The target was a DUF104 domain-containing protein from Deinococcus, possibly just one domain of it: MVLKTEVYRGKTIEVRAVAAHEPEVVGSGVVGSMVEVLIDGQATAGPQPLPTLDVMEIYLQSARNHIDHTQ

We started from this antibody Fv: VH: EVQLLESGGGLVQPGGSLRLSCAASGFYGIFDYENWVRQAPGKGLEWVSSIAILSGITYYADSLKGRFTISRDNSKNTLYLQMNSLRAEDTAVYYCARSRVLYIYIWGQGTLVTVSS VL: QSVLTQPPSASGTPGQRVTISCTGTSSNVDALKSVSWYQQLPGTAPKLLIYGNSLRPSGVPNRFSGSKSGTSASLAISGLRSEDFADYYCGTFDSSGWSQVFGGGTRLEIK

Co-folded model of the target and the binder:
């Protein structure tokens, strides 16, 4: 499930909910408690915590910073 | 799995220079940063600097800007901290640390820097 | 000063529950957006206990729990054991400096 999509300098940034972690990941997390961030469909790091609105902006800004520095 | 090993600490005189290294292993992606965090003897943790591993963007604590330079050689998977104009208050254990955007998830063992006459 | 305030010490006896607080300032809009906790055993490097306010990484026992309310976060340790003698640091991300920020640390004594 895509929670946020942004087109930034010709690249597509997506924040997507991921399935629950495997049973060996001990925690208070629930199904859909994690996201992954993708640039042009490529996820290059493991899942991140499910964002509040303020945290969502941090994820988007991190992706924009990457795009700006690697183009 | 990610592992981090610092080296290059030692005794140096005030005004001197020292370069720390951190050998890393394991995968990283666009949300991975490498950090230097220091801890003066008997004191708490103090963030020094970070670098976004893939993009190369660097960040520094305000009080240390201009004296310390973080860099990374991705072909060697090695992080560096160049420390110049060292002062007694820079005496600390320096940790290499791997973080996501929001939190540190792996720490190295630390390397001791002592700045003393 | 530190953006995050912790008590300098805490204590408990084996089997008890102890909590350690971490308080941000009301003037820092995002001081506690996402709180992490780190354990530092004597003579060792810190290790991650809690991230995202309440999530545990693989390998951290569920007797460690985190919570957040307003500008305050808490680490709770239930079933206290002698190996829990350590310094505990809260941490947060500061988007204005794109930086990690730590509390001053709390030394937990087991009596």
């Amino acid at each position: 499930m895509v929670l946020k999509t942004e087109v930034y300098r010709g690249k597509t940034i997506e924040v997507r909910a991921v399935a629950a972690h495997e049973p060996e990941v001990v925690g208070s997390g629930v199904v859909g408690s994690m996201v992954e961030v993708l640039i042009d469909g490529q996820a290059t790091a493991g899942p991140q915590p499910l964002p509040t609105l303020d945290v969502m902006e941090i994820y988007l800004q991190s992706a924009r910073n990457h795009i700006d520095h690697t183009q | 799995e990610v592992q981090l090993l610092e080296s290059g600490g030692g005794l140096v005189q005030p005004g001197g220079s020292l370069r720390l290294s951190c050998a890393a292993s394991g995968f990283y992606g666009i949300f991975d940063y490498e950090n230097w965090v220091r801890q003066a003897p008997g004191k708490g943790l103090e963030w020094v600097s970070s670098i976004a591993i893939l993009s190369g963007i660097t960040y520094y604590a305000d009080s240390l800007k201009g004296r310390f330079t973080i860099s990374r050689d991705n072909s060697k998977n090695t992080l560096y901290l160049q420390m110049n104009s060292l002062r007694a208050e820079d005496t600390a254990v320096y940790y290499c640390a791997r973080s996501r955007v929001l939190y540190i998830y792996i720490w190295g063992q630390g390397t001791l820097v002592t700045v003393s006459s | 000063q530190s953006v995050l305030t912790q008590p300098p010490s805490a204590s408990g006896t084996p089997g008890q529950r102890v909590t350690i607080s971490c308080t941000g300032t009301s003037s820092n809009v995002d001081a506690l957006k996402s709180v992490s906790w780190y354990q530092q055993l004597p003579g060792t490097a810190p290790k991650l206990l809690i991230y995202g306010n309440s999530l545990r990484p693989s390998g951290v026992p569920n007797r460690f729990s985190g919570s957040k309310s307003g500008t305050s976060a808490s680490l709770a340790i239930s079933g206290l054991r002698s190996e829990d003698f350590a310094d505990y640091y809260c941490g947060t991300f500061d988007s204005s400096g794109w930086s990690q920020v730590f509390g001053g640390g709390t030394r937990l004594e087991i009596k």

The site combined a helical face, including target I58, Y59, S62 and H66, with strand residues such as V37, Q48 and P49 and a loop from Q42 to A45. Binder residues are always marked VH or VL, the rest belong to the target, and numbering runs sequentially along each chain. Nothing was measured at the bench: every structure and outcome was computed.

## Mutant 1

We assessed VH Y28->H with VH Y33->I; the binder was predicted to fall far below the current lead, our starting design. VH Y28 had no steady contact, while VH Y33 had hydrogen-bonded to S62, which isoleucine cannot do. The mutant could not be placed reliably, so the cause stayed uncertain.

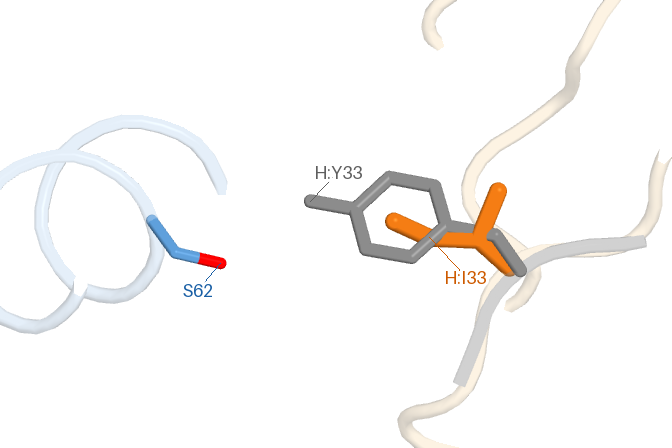
VH Y33->I near S62, laid onto the earlier pose, with the old side chain gray, the new orange and the target blue. In every panel, a dashed line is a polar contact in that particular model; the text follows the consensus of the predictions, so the two can differ.

## Mutant 2

So, VH R100->F versus the current lead: far weaker predicted binding. The CDR-H3 arginine had rested against Q48, and phenylalanine gave no trustworthy pose. Perhaps a rigid ring suited that polar neighbor poorly.

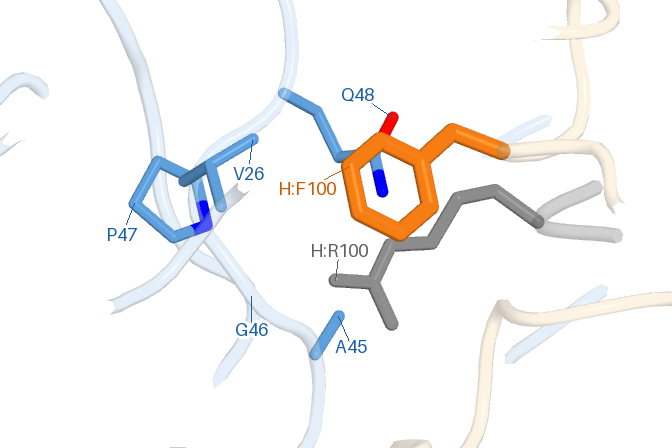
VH R100->F near A45 and Q48.

## Mutant 3

The predicted affinity with VH Y103->V and VL K33->R trailed the current lead's badly. The tyrosine had lain against P49 and the lysine against D54. Valine gave up a ring and arginine kept the charge, but without a dependable pose neither could be blamed.

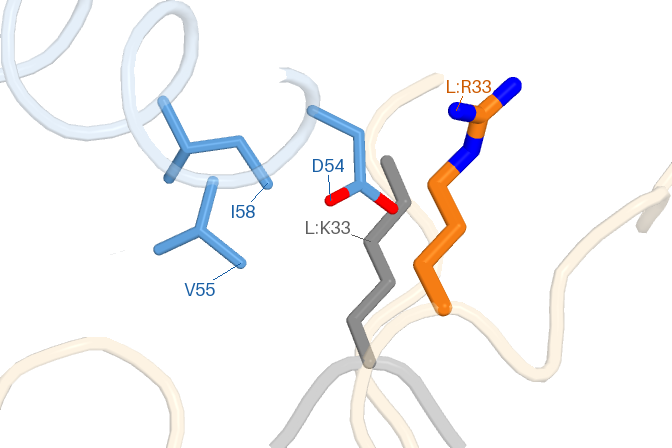
VL K33->R near D54, V55 and I58.

## Mutant 4

In silico, VH A52->E with VL K33->P raised affinity greatly, and this became the current lead. In CDR-H2, alanine had made no steady contact, whereas glutamate hydrogen-bonded to H66. In CDR-L1, proline traded the lysine's D54 contact for nonpolar packing on I58. Both pairings made chemical sense, and either could have driven the gain.

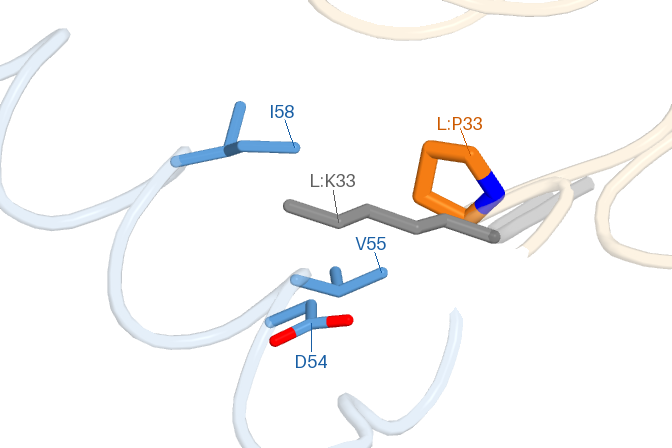
VL K33->P near D54, V55 and I58.

## Mutant 5

The expected effect of VL Y51->M with VL L55->I on affinity was detrimental. The framework tyrosine had covered P49, but methionine only grazed M34. Isoleucine kept the leucine's P49 contact and lost M34. Rings stack well on proline, so losing one may have mattered.

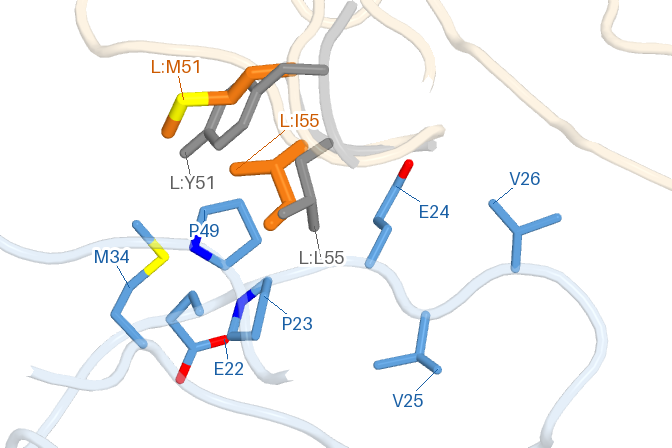
VL Y51->M and VL L55->I near M34 and P49.

## Mutant 6

If I had to sum up the prediction for VL G52->R, it would be "much worse." This CDR-L2 glycine had just brushed P49, and arginine left no credible pose. Possibly there was no room for a long side chain.

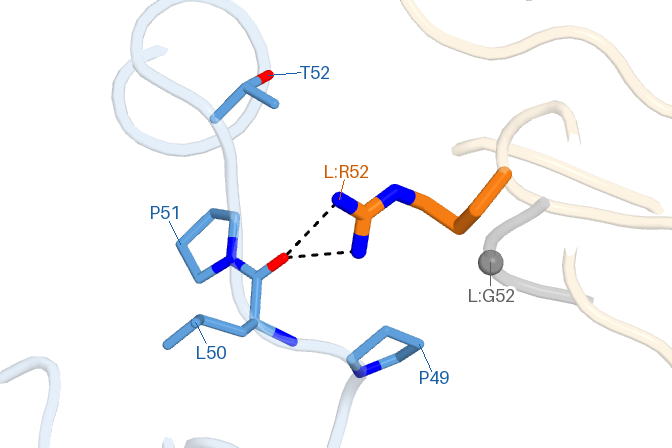
VL G52->R near P49 to T52.

## Mutant 7

We assessed VH F31->H, VH Y33->R and VL S58->D; the modelled binder greatly underperformed the current lead. VH F31 had nestled among V37, T44, S62 and A63, VH Y33 had bonded to S62, and VL S58 had skimmed P23. The added polarity may have hurt, but no reliable pose emerged to show where.

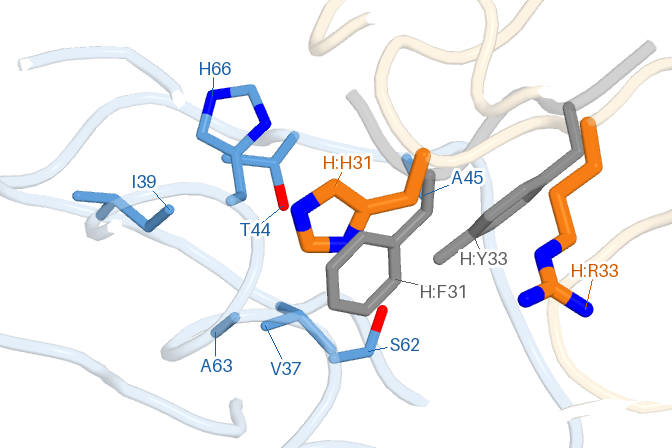
VH F31->H and VH Y33->R near V37, T44, S62 and A63.

## Mutant 8

So, VH I30->L, VH L54->F and VH L102->F versus the current lead: weaker predicted binding. VH L30 swapped Q42 for I39, VH F54 pressed on H66 and reached T70, and VH F102 added V55. Yet VH Y103 left P49 and VH S55 left H66. The extra bulk may have displaced its neighbors.

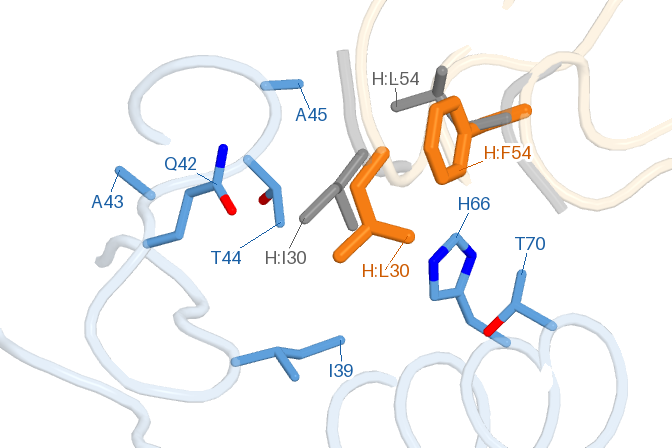
VH I30->L and VH L54->F near I39, H66 and T70.

## Mutant 9

The computed affinity with VH E52->A, VH L102->I and VL L55->I fell short of the current lead's. Alanine surrendered the H66 hydrogen bond, VH I102 kept Y59 but lost I58, and VL I55 again lost M34. That fitted a useful role for the glutamate without isolating it.

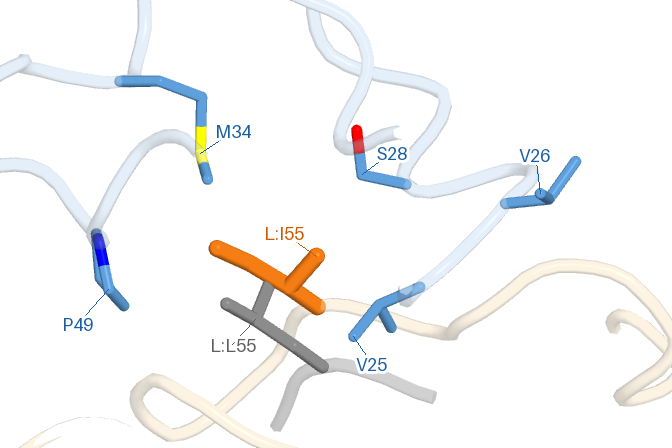
VL L55->I near M34 and P49.

## Mutant 10

In silico, VL Y51->W lowered affinity sharply. Tryptophan kept P49 and added M34 and Q48, but VH Y103 came off P49, VH V101 off S62 and VH I30 off Q42. The larger ring apparently gained its contacts at the expense of VH.

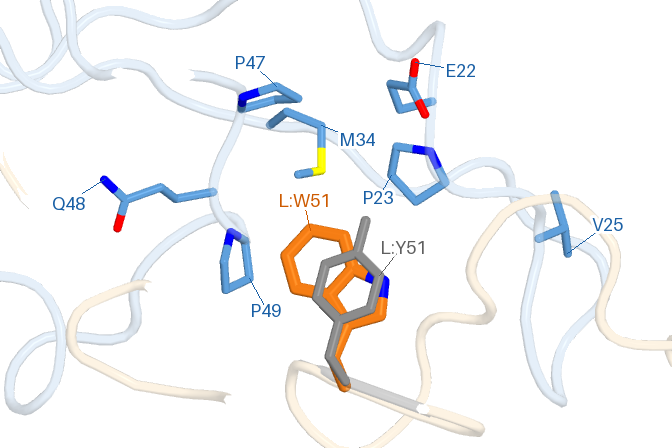
VL Y51->W near M34, Q48 and P49.

## Mutant 11

The predicted effect of VH Y28->W with VH L102->D on affinity was unfavorable. Tryptophan lost the tyrosine's faint touch on A45. Aspartate hydrogen-bonded to Y59 but gave up I58, and the pose shifted. A charge beside this nonpolar patch probably cost more than the bond repaid.

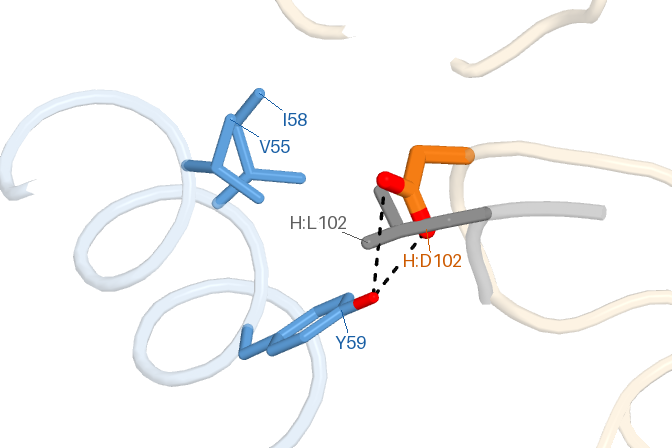
VH L102->D near V55, I58 and Y59.

## Mutant 12

My summary of the prediction for VH Y33->W would be "far worse." Tryptophan lost the S62 hydrogen bond and found no steady contact. VH V101 also left S62 and VL W98 left I58, suggesting that the bigger ring disturbed the surrounding fit.

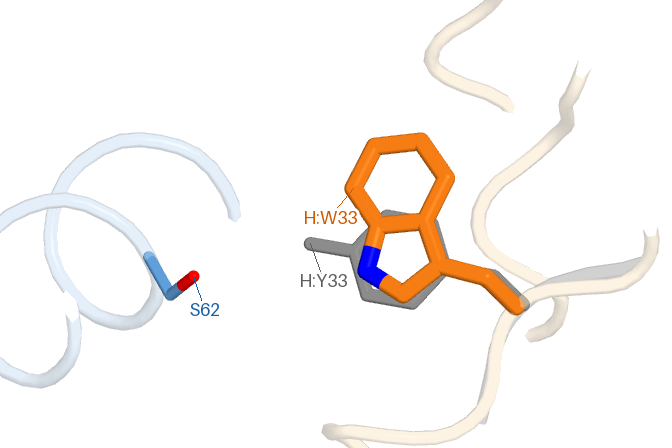
VH Y33->W near S62.

## Mutant 13

We assessed VH L54->V, VH I57->A and VH R100->K; the binder was predicted to outperform the current lead, and replaced it. Valine settled on H66, which leucine had only brushed, alanine kept H69, and lysine touched Q48 more lightly than arginine. The VH V101 backbone now hydrogen-bonded to Q48, and VH L102 reached V55. Smaller side chains may together have allowed closer seating. VH Y33 lost its S62 bond, so that bond was evidently dispensable here.

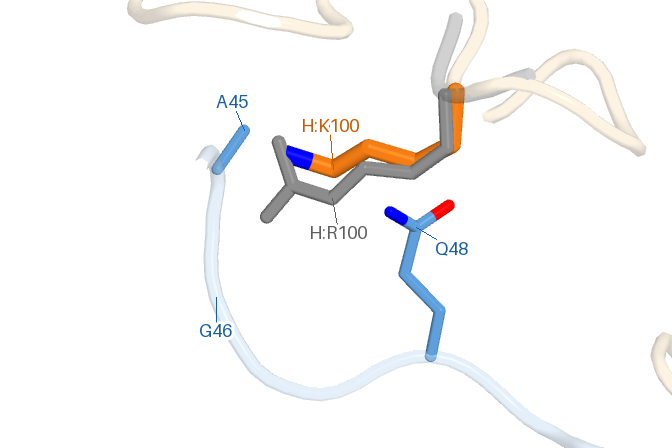
VH R100->K near A45, G46 and Q48.

## Mutant 14

So, VH F31->Y with VH S55->D versus the current lead: much weaker predicted binding. Tyrosine added a hydroxyl to the ring beside V37 and A63, while aspartate put a charge where serine had met H66. The pose was too uncertain to separate their effects.

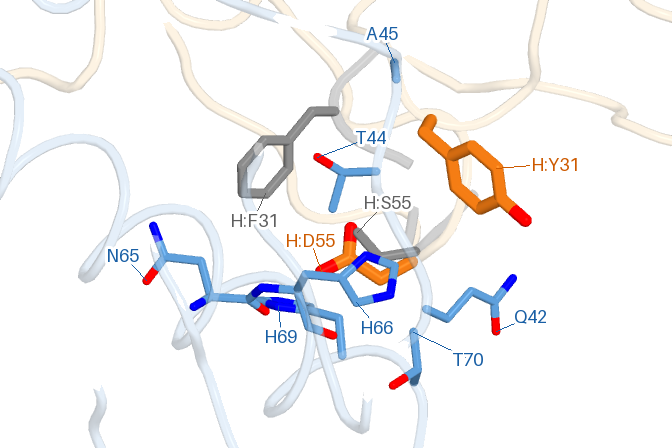
VH F31->Y and VH S55->D near T44 and H66, laid onto the earlier pose.

## Mutant 15

The modelled affinity with VH V101->L and VL P33->E lagged far behind the current lead's. Leucine reached I58 but lost the backbone bond to Q48, and VH L102 slipped off V55 and I58. Glutamate left I58 and bonded to T52, but sat close to the acidic D54. Repulsion and crowding were both plausible causes.

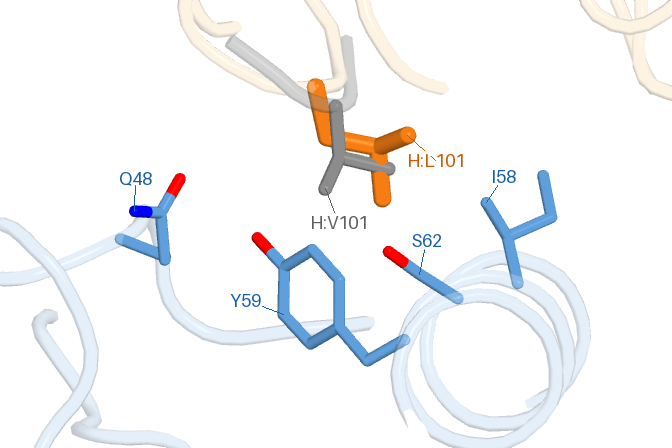
VH V101->L near Q48, I58, Y59 and S62.

## Mutant 16

In silico, VH F31->L raised affinity, giving a new current lead. Leucine retained V37, T44, S62 and A63 and added H66, while neighboring VH I30 gained I39 and A43. Backbone bonds to A45 and Q48 disappeared, so the benefit probably came from a flexible nonpolar side chain fitting this pocket better than a ring.

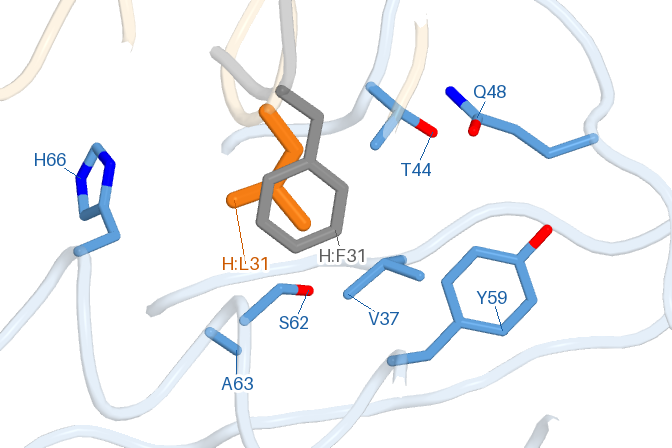
VH F31->L near V37, T44, S62, A63 and H66.

## Mutant 17

The expected effect of VH S55->D with VL F93->Y on affinity was strongly detrimental. Aspartate added a hydrogen bond to H66 and contact with H69, and tyrosine stayed on I58. However, VH Y59 lost its bond to N65 and VL W98 left I58. Both mutants carrying this aspartate fared badly, though it was never tried alone.

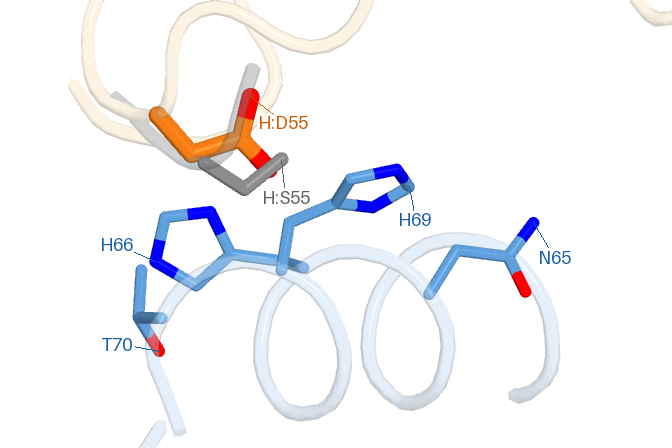
VH S55->D near N65, H66 and H69.

## Mutant 18

In a word, the prediction for VH I30->W was "worse." Tryptophan kept I39, Q42, T44 and H66 and made a backbone bond with A45, but lost L38 and A43. Compact isoleucine seemed to fit this nook better.

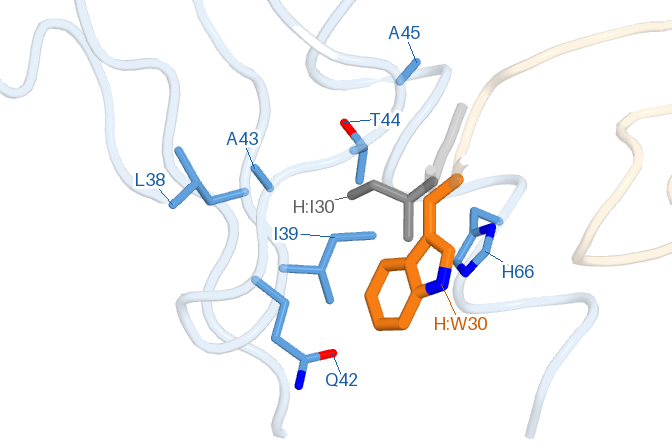
VH I30->W near L38, I39, A43 and A45.

## What the predictions favored

The best design was mutant 16, predicted to bind far better than the start. It carried VH F31->L, VH A52->E, VH L54->V, VH I57->A, VH R100->K and VL K33->P: VH: EVQLLESGGGLVQPGGSLRLSCAASGFYGILDYENWVRQAPGKGLEWVSSIEIVSGATYYADSLKGRFTISRDNSKNTLYLQMNSLRAEDTAVYYCARSKVLYIYIWGQGTLVTVSS VL: QSVLTQPPSASGTPGQRVTISCTGTSSNVDALPSVSWYQQLPGTAPKLLIYGNSLRPSGVPNRFSGSKSGTSASLAISGLRSEDFADYYCGTFDSSGWSQVFGGGTRLEIK

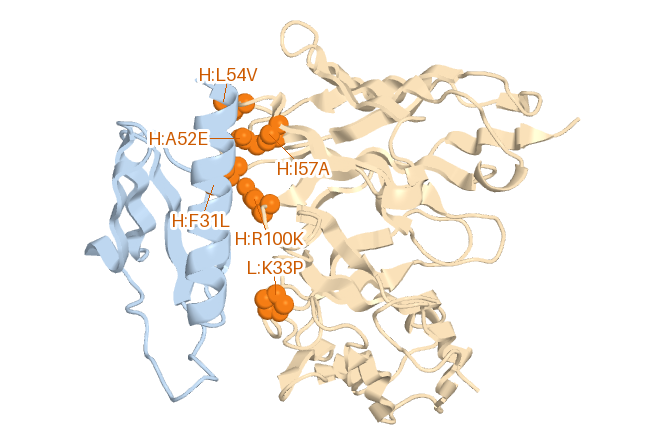
The final complex, with the target pale blue, the binder pale orange and changed side chains as orange spheres.

The predictions favored medium-sized aliphatic side chains at the core: VH I30 against I39 and the Q42 loop, VH L31 between V37 and the helix, and VH V101 and VH L102 around target Y59. Nonpolar VL P33, VL F93 and VL W98 covered I58, while VH Y103, VL Y51 and VL L55 lay against P49.

Polar partners suited particular spots: VH E52 at H66, VH Y59 at N65, and flexible VH K100 at the A45 backbone. Small residues at VH 54, 55 and 57 accompanied the best fit, although these preferences came from combined substitutions.

The clearest things to avoid were tryptophan at VH 30, VH 33 or VL 51, phenylalanine at VH 100, and arginine at VL 52. Acids at VH 55, VH 102 or VL 33 were also suspect. Against this target, a new contact often failed to help when the surrounding packing was lost.